User: The target is a bacterial CRM domain-containing protein: MTGKERAVFRKQANTLTPIFQIGKGDISDNMVEAVDAALEKRELIKLSVLETAGLSARDAAEMLSAATGSEVIQCIGRKFVLYRKREED

The starting nanobody, numbered sequentially along its chain, is: QVQLVESGGGLVQAGGSLRLSCAASRYTGQRLNVAWFRRAPGKEREFVAAIRWVLGSTYYADSVKGRFTISRDHAKNTVSLQMNSLRPEDTAVYYCAISKRARGTLLEEYYDYWGQGTRVTVSA

Predicted complex (target, then binder):
């Protein structure tokens, strides 16, 4: 991903509302599956990390990006944004 | 070109053990689930075991639970299947597969790359 492409996604990310919240349960298999499905539907999603979570937002972003094969577009405060381009059929 | 190479198959007596290995040479893409499937003579291919590459969570078919163990080695870029207490009904060609999806872990249609298979024969 180029810096220009990343900048476009970061602008889009500013208007996103989180659709997942990470709490005490950390990142489960069920969450990985749900995030995978959401990336396939939307390509760009925002998540939040509750103060009760055992993971920092950066660590959660890195773990989920690795588990779903997505890129971390933005990590600010307790929120992060993942991107994964849908594969062509 | 992606190439999955299975090894460790062979002939073994019932009650014996074998360890299958799967190497993904030249694969540089994402791998989110890695699984073993098998096809017995005259039957459809069926799920055996899977592992999430990053999280390490494992999944097993009921017929192999307690007897088979799937494991991964990030350093060697390999997945292994330890098969203990083998039975004649475990006779099949065993296939390694890689998925670029984190969903459909048990479903062969979610697996993108397949090996040629390794034959396991369990004699009575």
């Amino acid at each position: 991903m180029t810096g220009k492409e990343r900048a476009v996604f970061r602008k889009q990310a500013n208007t996103l509302t989180p659709i997942f919240q990470i709490g005490k349960g950390d990142i489960s298999d069920n969450m990985v599956e749900a995030v995978d499905a959401a990336l396939e539907k939307r390509e760009l999603i925002k998540l939040s990390v509750l103060e009760t979570a055992g993971l920092s937002a950066r660590d959660a972003a890195e773990m989920l990006s690795a588990a779903t094969g997505s890129e971390v577009i933005q990590c600010i405060g307790r929120k992060f944004v993942l991107y994964r381009k849908r594969e062509e059929d | 070109q992606v190439q999955l190479v299975e090894s460790g198959g062979g002939l073994v007596q019932a009650g014996g053990s074998l360890r299958l290995s799967c190497a993904a040479s030249r694969y540089t893409g994402q791998r989110l689930n890695v699984a073993w499937f098998r096809r017995a003579p005259g039957k459809e291919r069926e799920f055996v075991a899977a592992i999430r590459w990053v999280l390490g969570s494992t999944y097993y078919a009921d017929s192999v639970k307690g007897r088979f163990t799937i494991s991964r080695d990030h350093a060697k870029n390999t997945v292994s299947l330890q098969m203990n207490s083998l039975r004649p009904e475990d006779t099949a060609v065993y296939y390694c597969a890689i998925s670029k999806r984190a969903r459909g872990t048990l479903l062969e249609e979610y697996y993108d790359y397949w090996g040629q298979g390794t034959r396991v024969t369990v004699s009575a």

Expert: All structures and binding effects here, however plausible, are computed rather than measured.

User: What does the replacement R52L, in the binder's CDR2, do?

Expert: It is predicted to bind far worse, so the starting design remains the incumbent. R52 forms salt bridges with the target's D29 and E33, whereas the variant has no reliable pose. Leucine probably cannot stand in for a positive charge against this acidic helix.

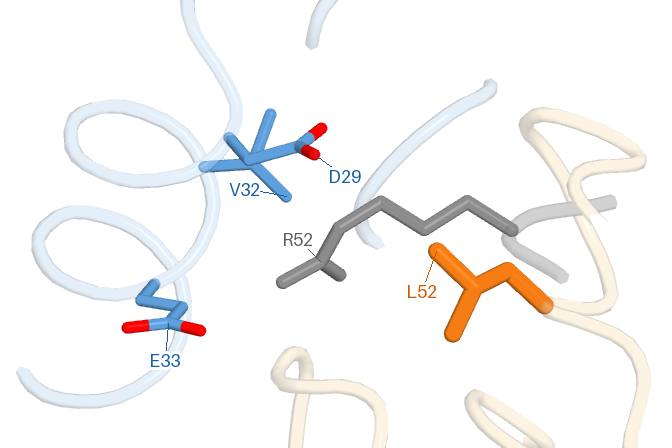
R52L near target D29 and E33, with the old side chain gray, the new one orange and target residues blue. The close-ups each come from a single predicted structure, whose polar contacts are dashed; the description keeps to bonds found in a majority of the models.

User: What about R52N and S57G in CDR2, with R103K in CDR3?

Expert: The predicted effect is strongly negative. In the incumbent, R52 pairs with target D29 and E33, S57 hydrogen-bonds to D29, and R103 forms a salt bridge with target D36. The variant cannot be placed confidently. Weaker pairing with these acids is a plausible cause, though no replacement is isolated.

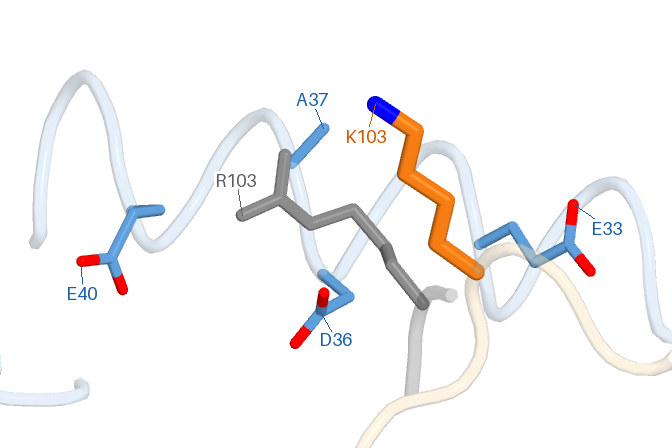
R103K beside target E33, D36, A37 and E40.

User: And K100Y, in CDR3?

Expert: By the model, it is much less likely to bind. K100 only grazes the target's loop residue E87, yet tyrosine leaves the docking uncertain. The lost charge may matter, but so faint a contact does not explain the result.

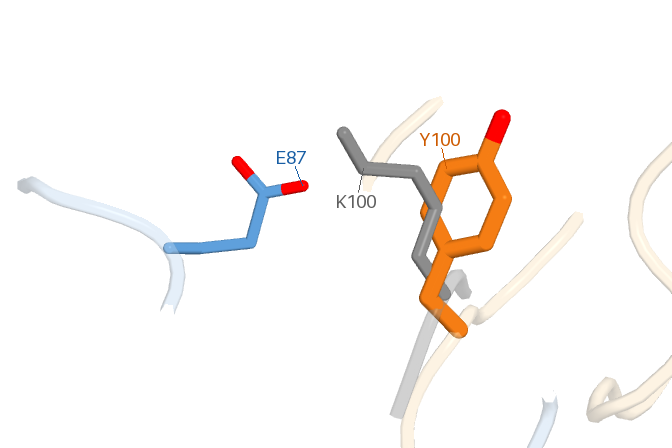
K100Y with target E87.

User: How does L32G, in CDR1, fare?

Expert: It is predicted to diminish binding sharply. L32 rests against target T68, and no dependable complex emerges with glycine. Removing the side chain probably costs that packing and may loosen the loop.

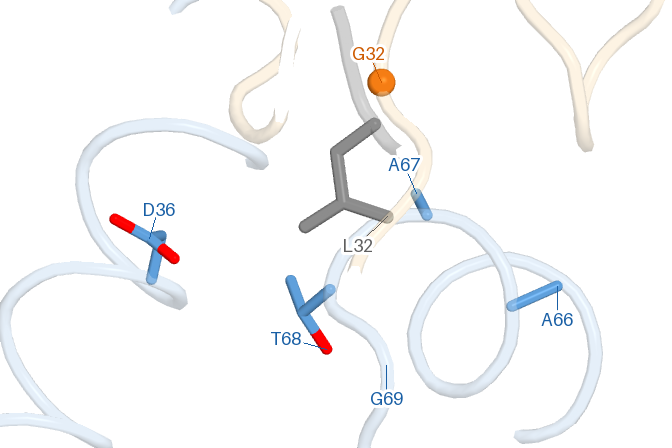
L32G near target A67, T68 and G69.

User: What if L32W comes with A102Y and T105R in CDR3?

Expert: That design is predicted to bind far worse. In the incumbent, L32 meets target T68, T105 brushes target E33, and A102 nestles against target D36, hydrogen-bonding to it through the backbone. The variant's placement is unclear. All the new side chains are larger, so crowding is possible, but none can be blamed individually.

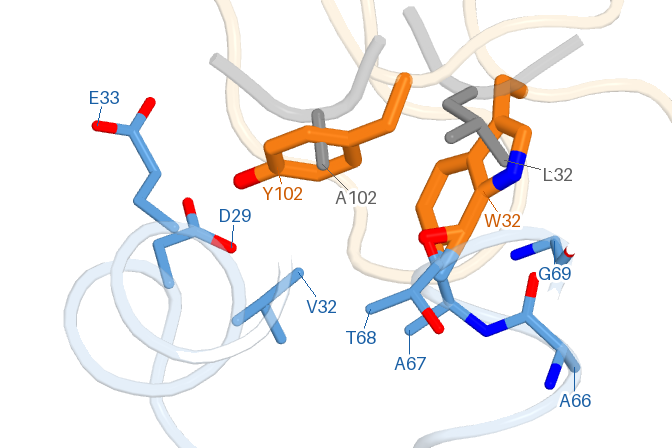
A102Y and L32W with target V32, E33, A67 and T68.

User: What comes of R52S, S57R and Y59F, all in CDR2?

Expert: The predicted effect is large and negative. Each original residue bonds with target D29, and the variant finds no convincing pose. Phenylalanine lacks tyrosine's hydroxyl, and an arginine at 57 apparently cannot make up for the polar groups removed.

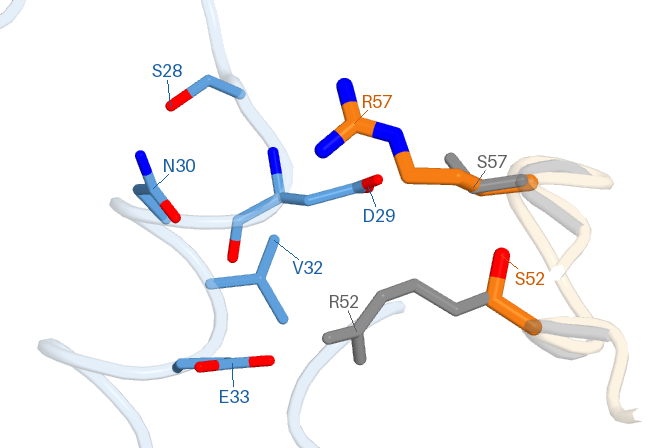
S57R and R52S laid onto the earlier pose, near target D29 and E33.

User: And R103T, T105I and L106P, in CDR3?

Expert: This combination is predicted to bind better and becomes the incumbent. R103 lay against target E33, D36 and A37, with a salt bridge to D36, while T103 only skims E33 and D36. Binder position 105 still just reaches E33, and 106 has no lasting contact before or after.

Elsewhere, the binder's R101 gains packing and a salt bridge with D36, and its L55 shifts from target M63 to V32. A smaller residue at 103 may let R101 take over D36, although this round cannot divide the credit.

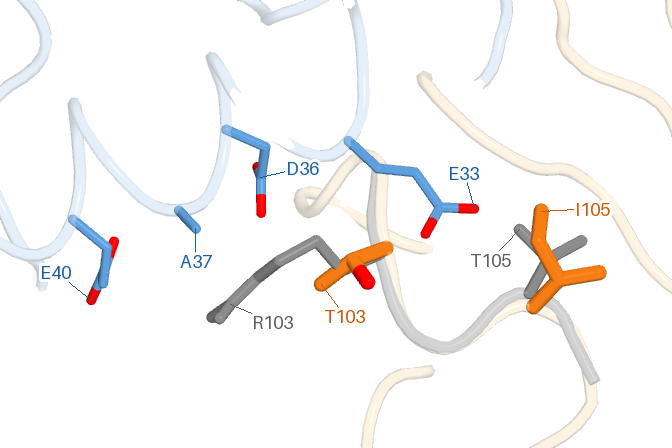
R103T and T105I beside target E33, D36, A37 and E40.

User: On that background, what does Y59K do in CDR2?

Expert: It is predicted to diminish binding greatly. Y59 hydrogen-bonds to target D29, and with lysine the binding mode is unresolved. A positive charge might seem to suit aspartate, but the rigid ring probably positions its hydroxyl in a way flexible lysine cannot copy.

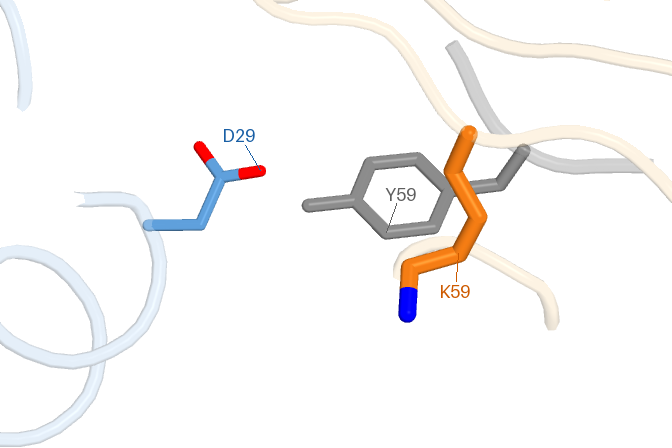
Y59K with target D29.

User: How about S57R in CDR2, with A102D and T103Y in CDR3?

Expert: The model makes this variant far less likely to bind. S57 hydrogen-bonds to target D29, A102 sits against target D36, and T103 lightly touches the same helix. No trustworthy pose shows the new contacts. Aspartate at 102 could repel D36, and the other replacements add bulk, so several causes are possible.

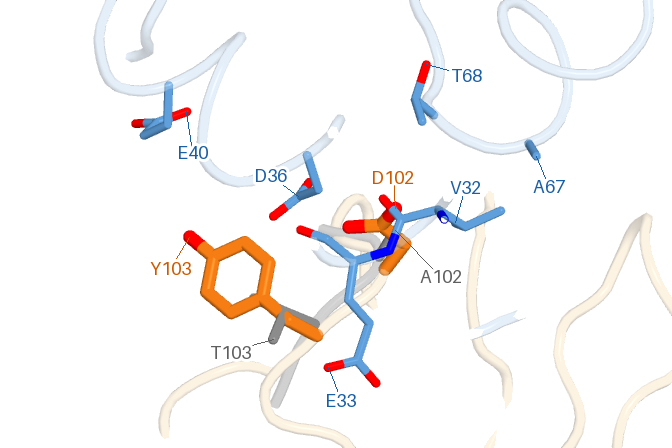
A102D and T103Y laid onto the earlier pose, near target E33, D36 and E40.

User: What about Q30Y in CDR1, with R101K and I105N in CDR3?

Expert: The predicted effect is heavily negative. Q30 leans on target G69, I105 grazes target E33, and R101 lies along target D36 and E40, pairing with D36. The variant does not dock reliably. Lysine keeps the charge but lacks arginine's broad hydrogen-bonding group, which may contribute alongside the other changes.

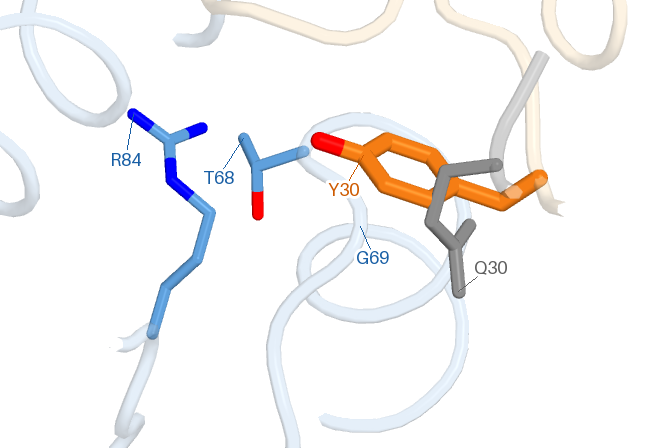
Q30Y laid onto the earlier pose, near target T68, G69 and R84.

User: And L55V, in CDR2?

Expert: It is predicted to bind much worse. L55 makes a hydrophobic contact with target V32, and the valine variant has no settled placement. The shorter, beta-branched side chain may not reach that surface.

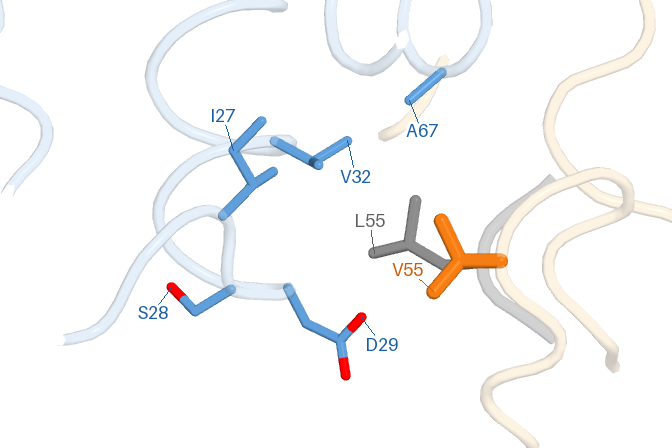
L55V laid onto the earlier pose, near target D29 and V32.

User: What does Q30S do in CDR1?

Expert: It is predicted to boost binding and is carried forward. Q30 packs against the target's loop at G69, which serine hardly reaches. Reduced contact does not itself explain the gain, though a small residue may be easier to accommodate here.

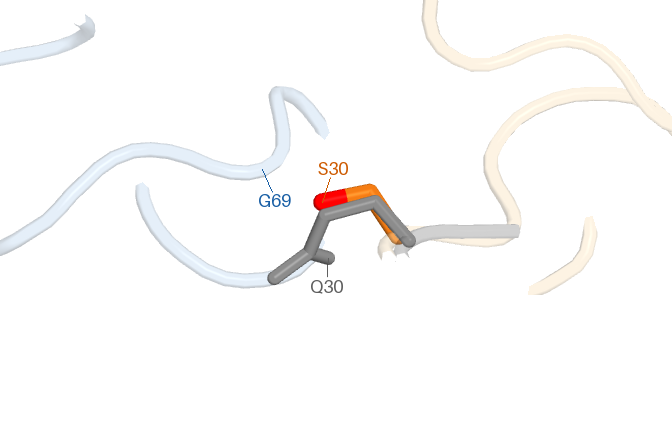
Q30S with target G69.

User: How does L55I fare?

Expert: By the model, it is far less likely to bind. L55 now rests on target D29 and V32, whereas isoleucine gives no clear pose. Since the two residues match in size, shape seems to matter: like valine, isoleucine branches next to the backbone.

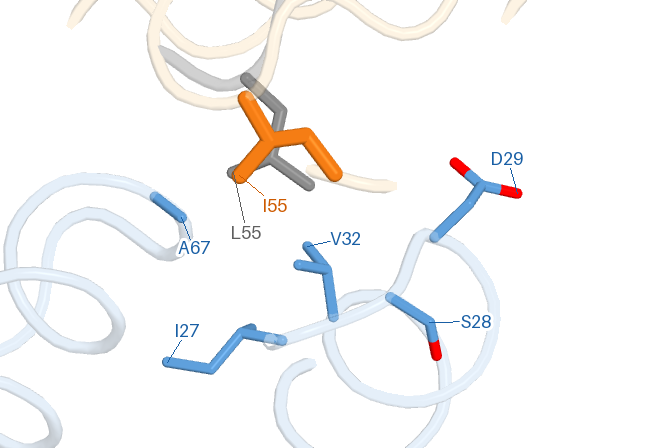
L55I near target D29, V32 and A67.

User: And A102I, in CDR3?

Expert: A steep drop in binding is predicted. A102 is close enough to target D36 for packing and a backbone hydrogen bond, and the variant cannot be positioned with confidence. Isoleucine's bulk may push the loop away from the helix.

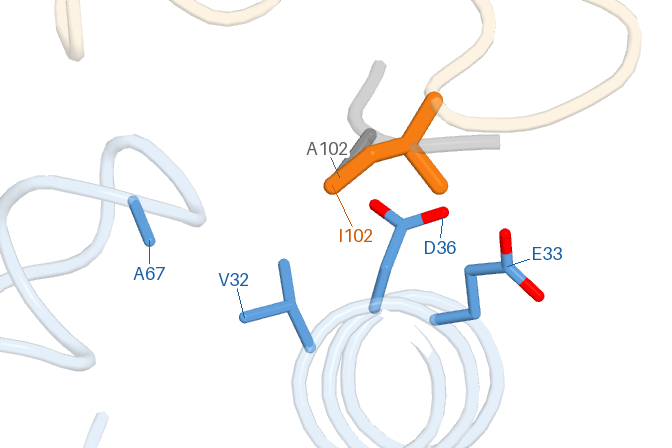
A102I near target V32, E33 and D36.

User: What happens with R31L, in CDR1?

Expert: The predicted effect is positive, making this the incumbent. R31 has no persistent target contact, and leucine only brushes target A66. That explains little, so the benefit may be indirect, perhaps through the loop's conformation.

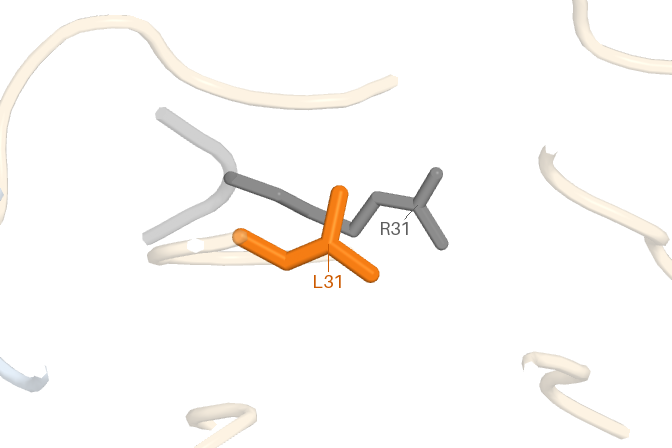
R31L, with no target residue close enough to be drawn.

User: What about S30Q and L31P in CDR1, with T103R in CDR3?

Expert: Together they are predicted to bind far worse. Binder positions 30 and 31 lose their faint contact with target A66. T103, which in the incumbent hydrogen-bonds to target E33 and packs against D36, gives way to an arginine spread over target E33, D36, A37 and E40. It forms a salt bridge with D36 but approaches the target's positively charged R84.

Meanwhile, the binder's R101 loses its D36 salt bridge and its packing against D36 and E40. This suggests that the arginines compete for one acidic patch, although the CDR1 replacements may also contribute.

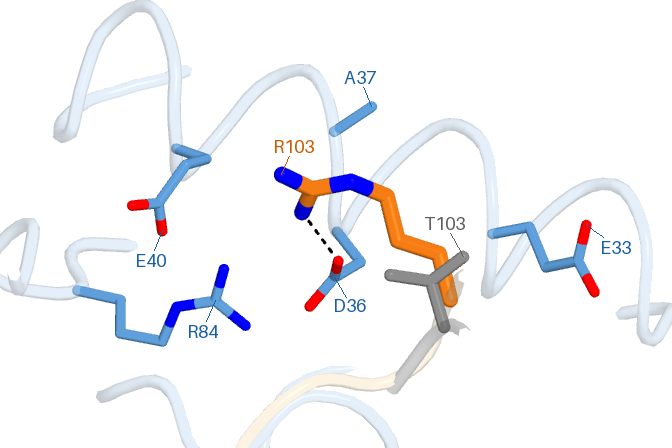
T103R with target E33, D36, E40 and R84.

User: And T103N alone?

Expert: It is predicted to diminish binding severely. Threonine hydrogen-bonds to target E33 and rests on D36. Asparagine packs against both, with hydrogen bonds to D36 and the backbone of E33. These contacts look reasonable and do not account for the loss.

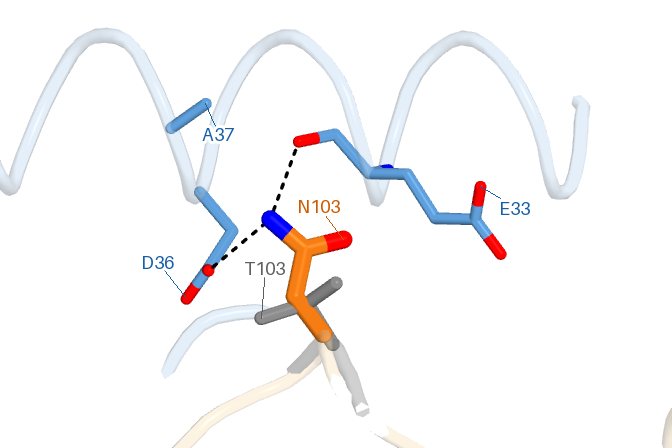
T103N beside target E33, D36 and A37.

User: What does A102P do?

Expert: It is predicted to bind worse, so alanine stays. Proline keeps the packing against target D36 and also reaches target V32, but the backbone hydrogen bond to D36 disappears. Proline has no amide hydrogen to donate, and the added packing apparently does not compensate.

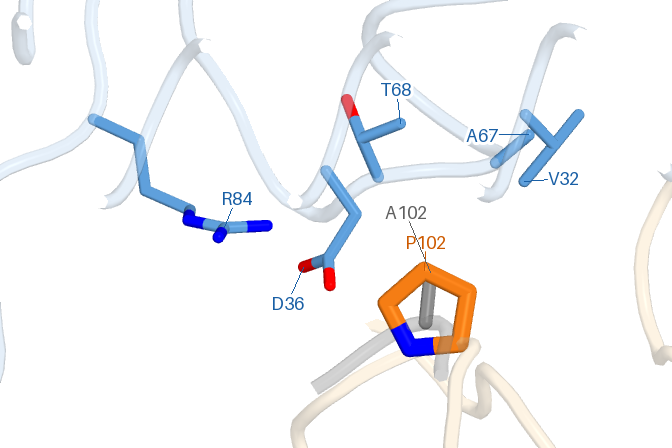
A102P near target V32 and D36.

User: How about L55Y?

Expert: The predicted effect is strongly negative. Leucine fits against target D29 and V32, while tyrosine leaves the complex poorly defined. The ring may be too large, which, taken with valine and isoleucine, suggests a site sensitive to both size and shape.

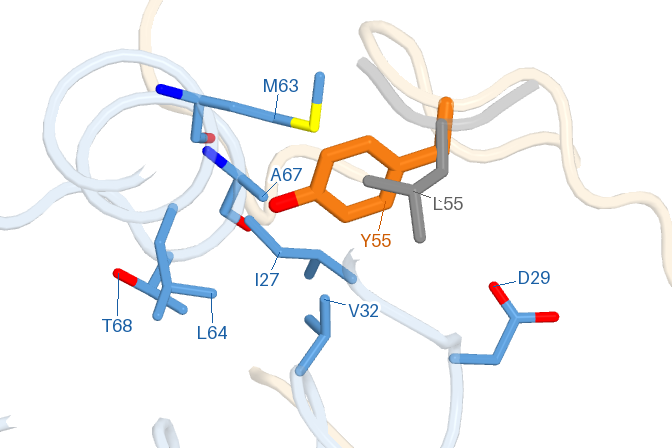
L55Y laid onto the earlier pose, near target D29, V32 and M63.

User: Which design comes out best overall?

Expert: The incumbent carrying Q30S, R31L, R103T, T105I and L106P is predicted to bind far better than the start, with a confidently modelled interface.

Its sequence is: QVQLVESGGGLVQAGGSLRLSCAASRYTGSLLNVAWFRRAPGKEREFVAAIRWVLGSTYYADSVKGRFTISRDHAKNTVSLQMNSLRPEDTAVYYCAISKRATGIPLEEYYDYWGQGTRVTVSA

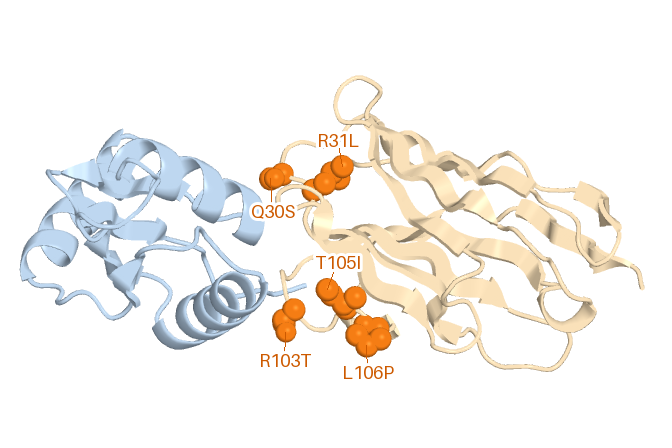
The final complex, with the target pale blue, the binder pale orange and side chains that differ from the start as orange spheres.

User: What does this target want from a binder?

Expert: The predictions favor well-placed positive charges and hydrogen-bond donors along the target's acidic helix. In CDR2, that means R52 pairing with target D29 and E33, and the hydroxyls of S57 and Y59 meeting D29. In CDR3, it means R101 pairing with target D36 and E40, a small A102 with its backbone free to bond to D36, and T103 bonding to E33. The binder's K100 is also favored, beside target E87.

Nonpolar packing completes the modelled interface: binder L55 on target D29 and V32, binder L32 on target T68, and the unvaried binder V54 on target A66 and A67. At the edge, the predictions prefer serine at binder position 30 and leucine at 31.

They disfavor removing the charge at binder positions 52 or 100, stripping the side chain from 32, reshaping L55, exchanging Y59 for lysine, and putting bulk or proline at 102. At 103, they argue against asparagine and, less certainly, against an arginine that may compete with R101.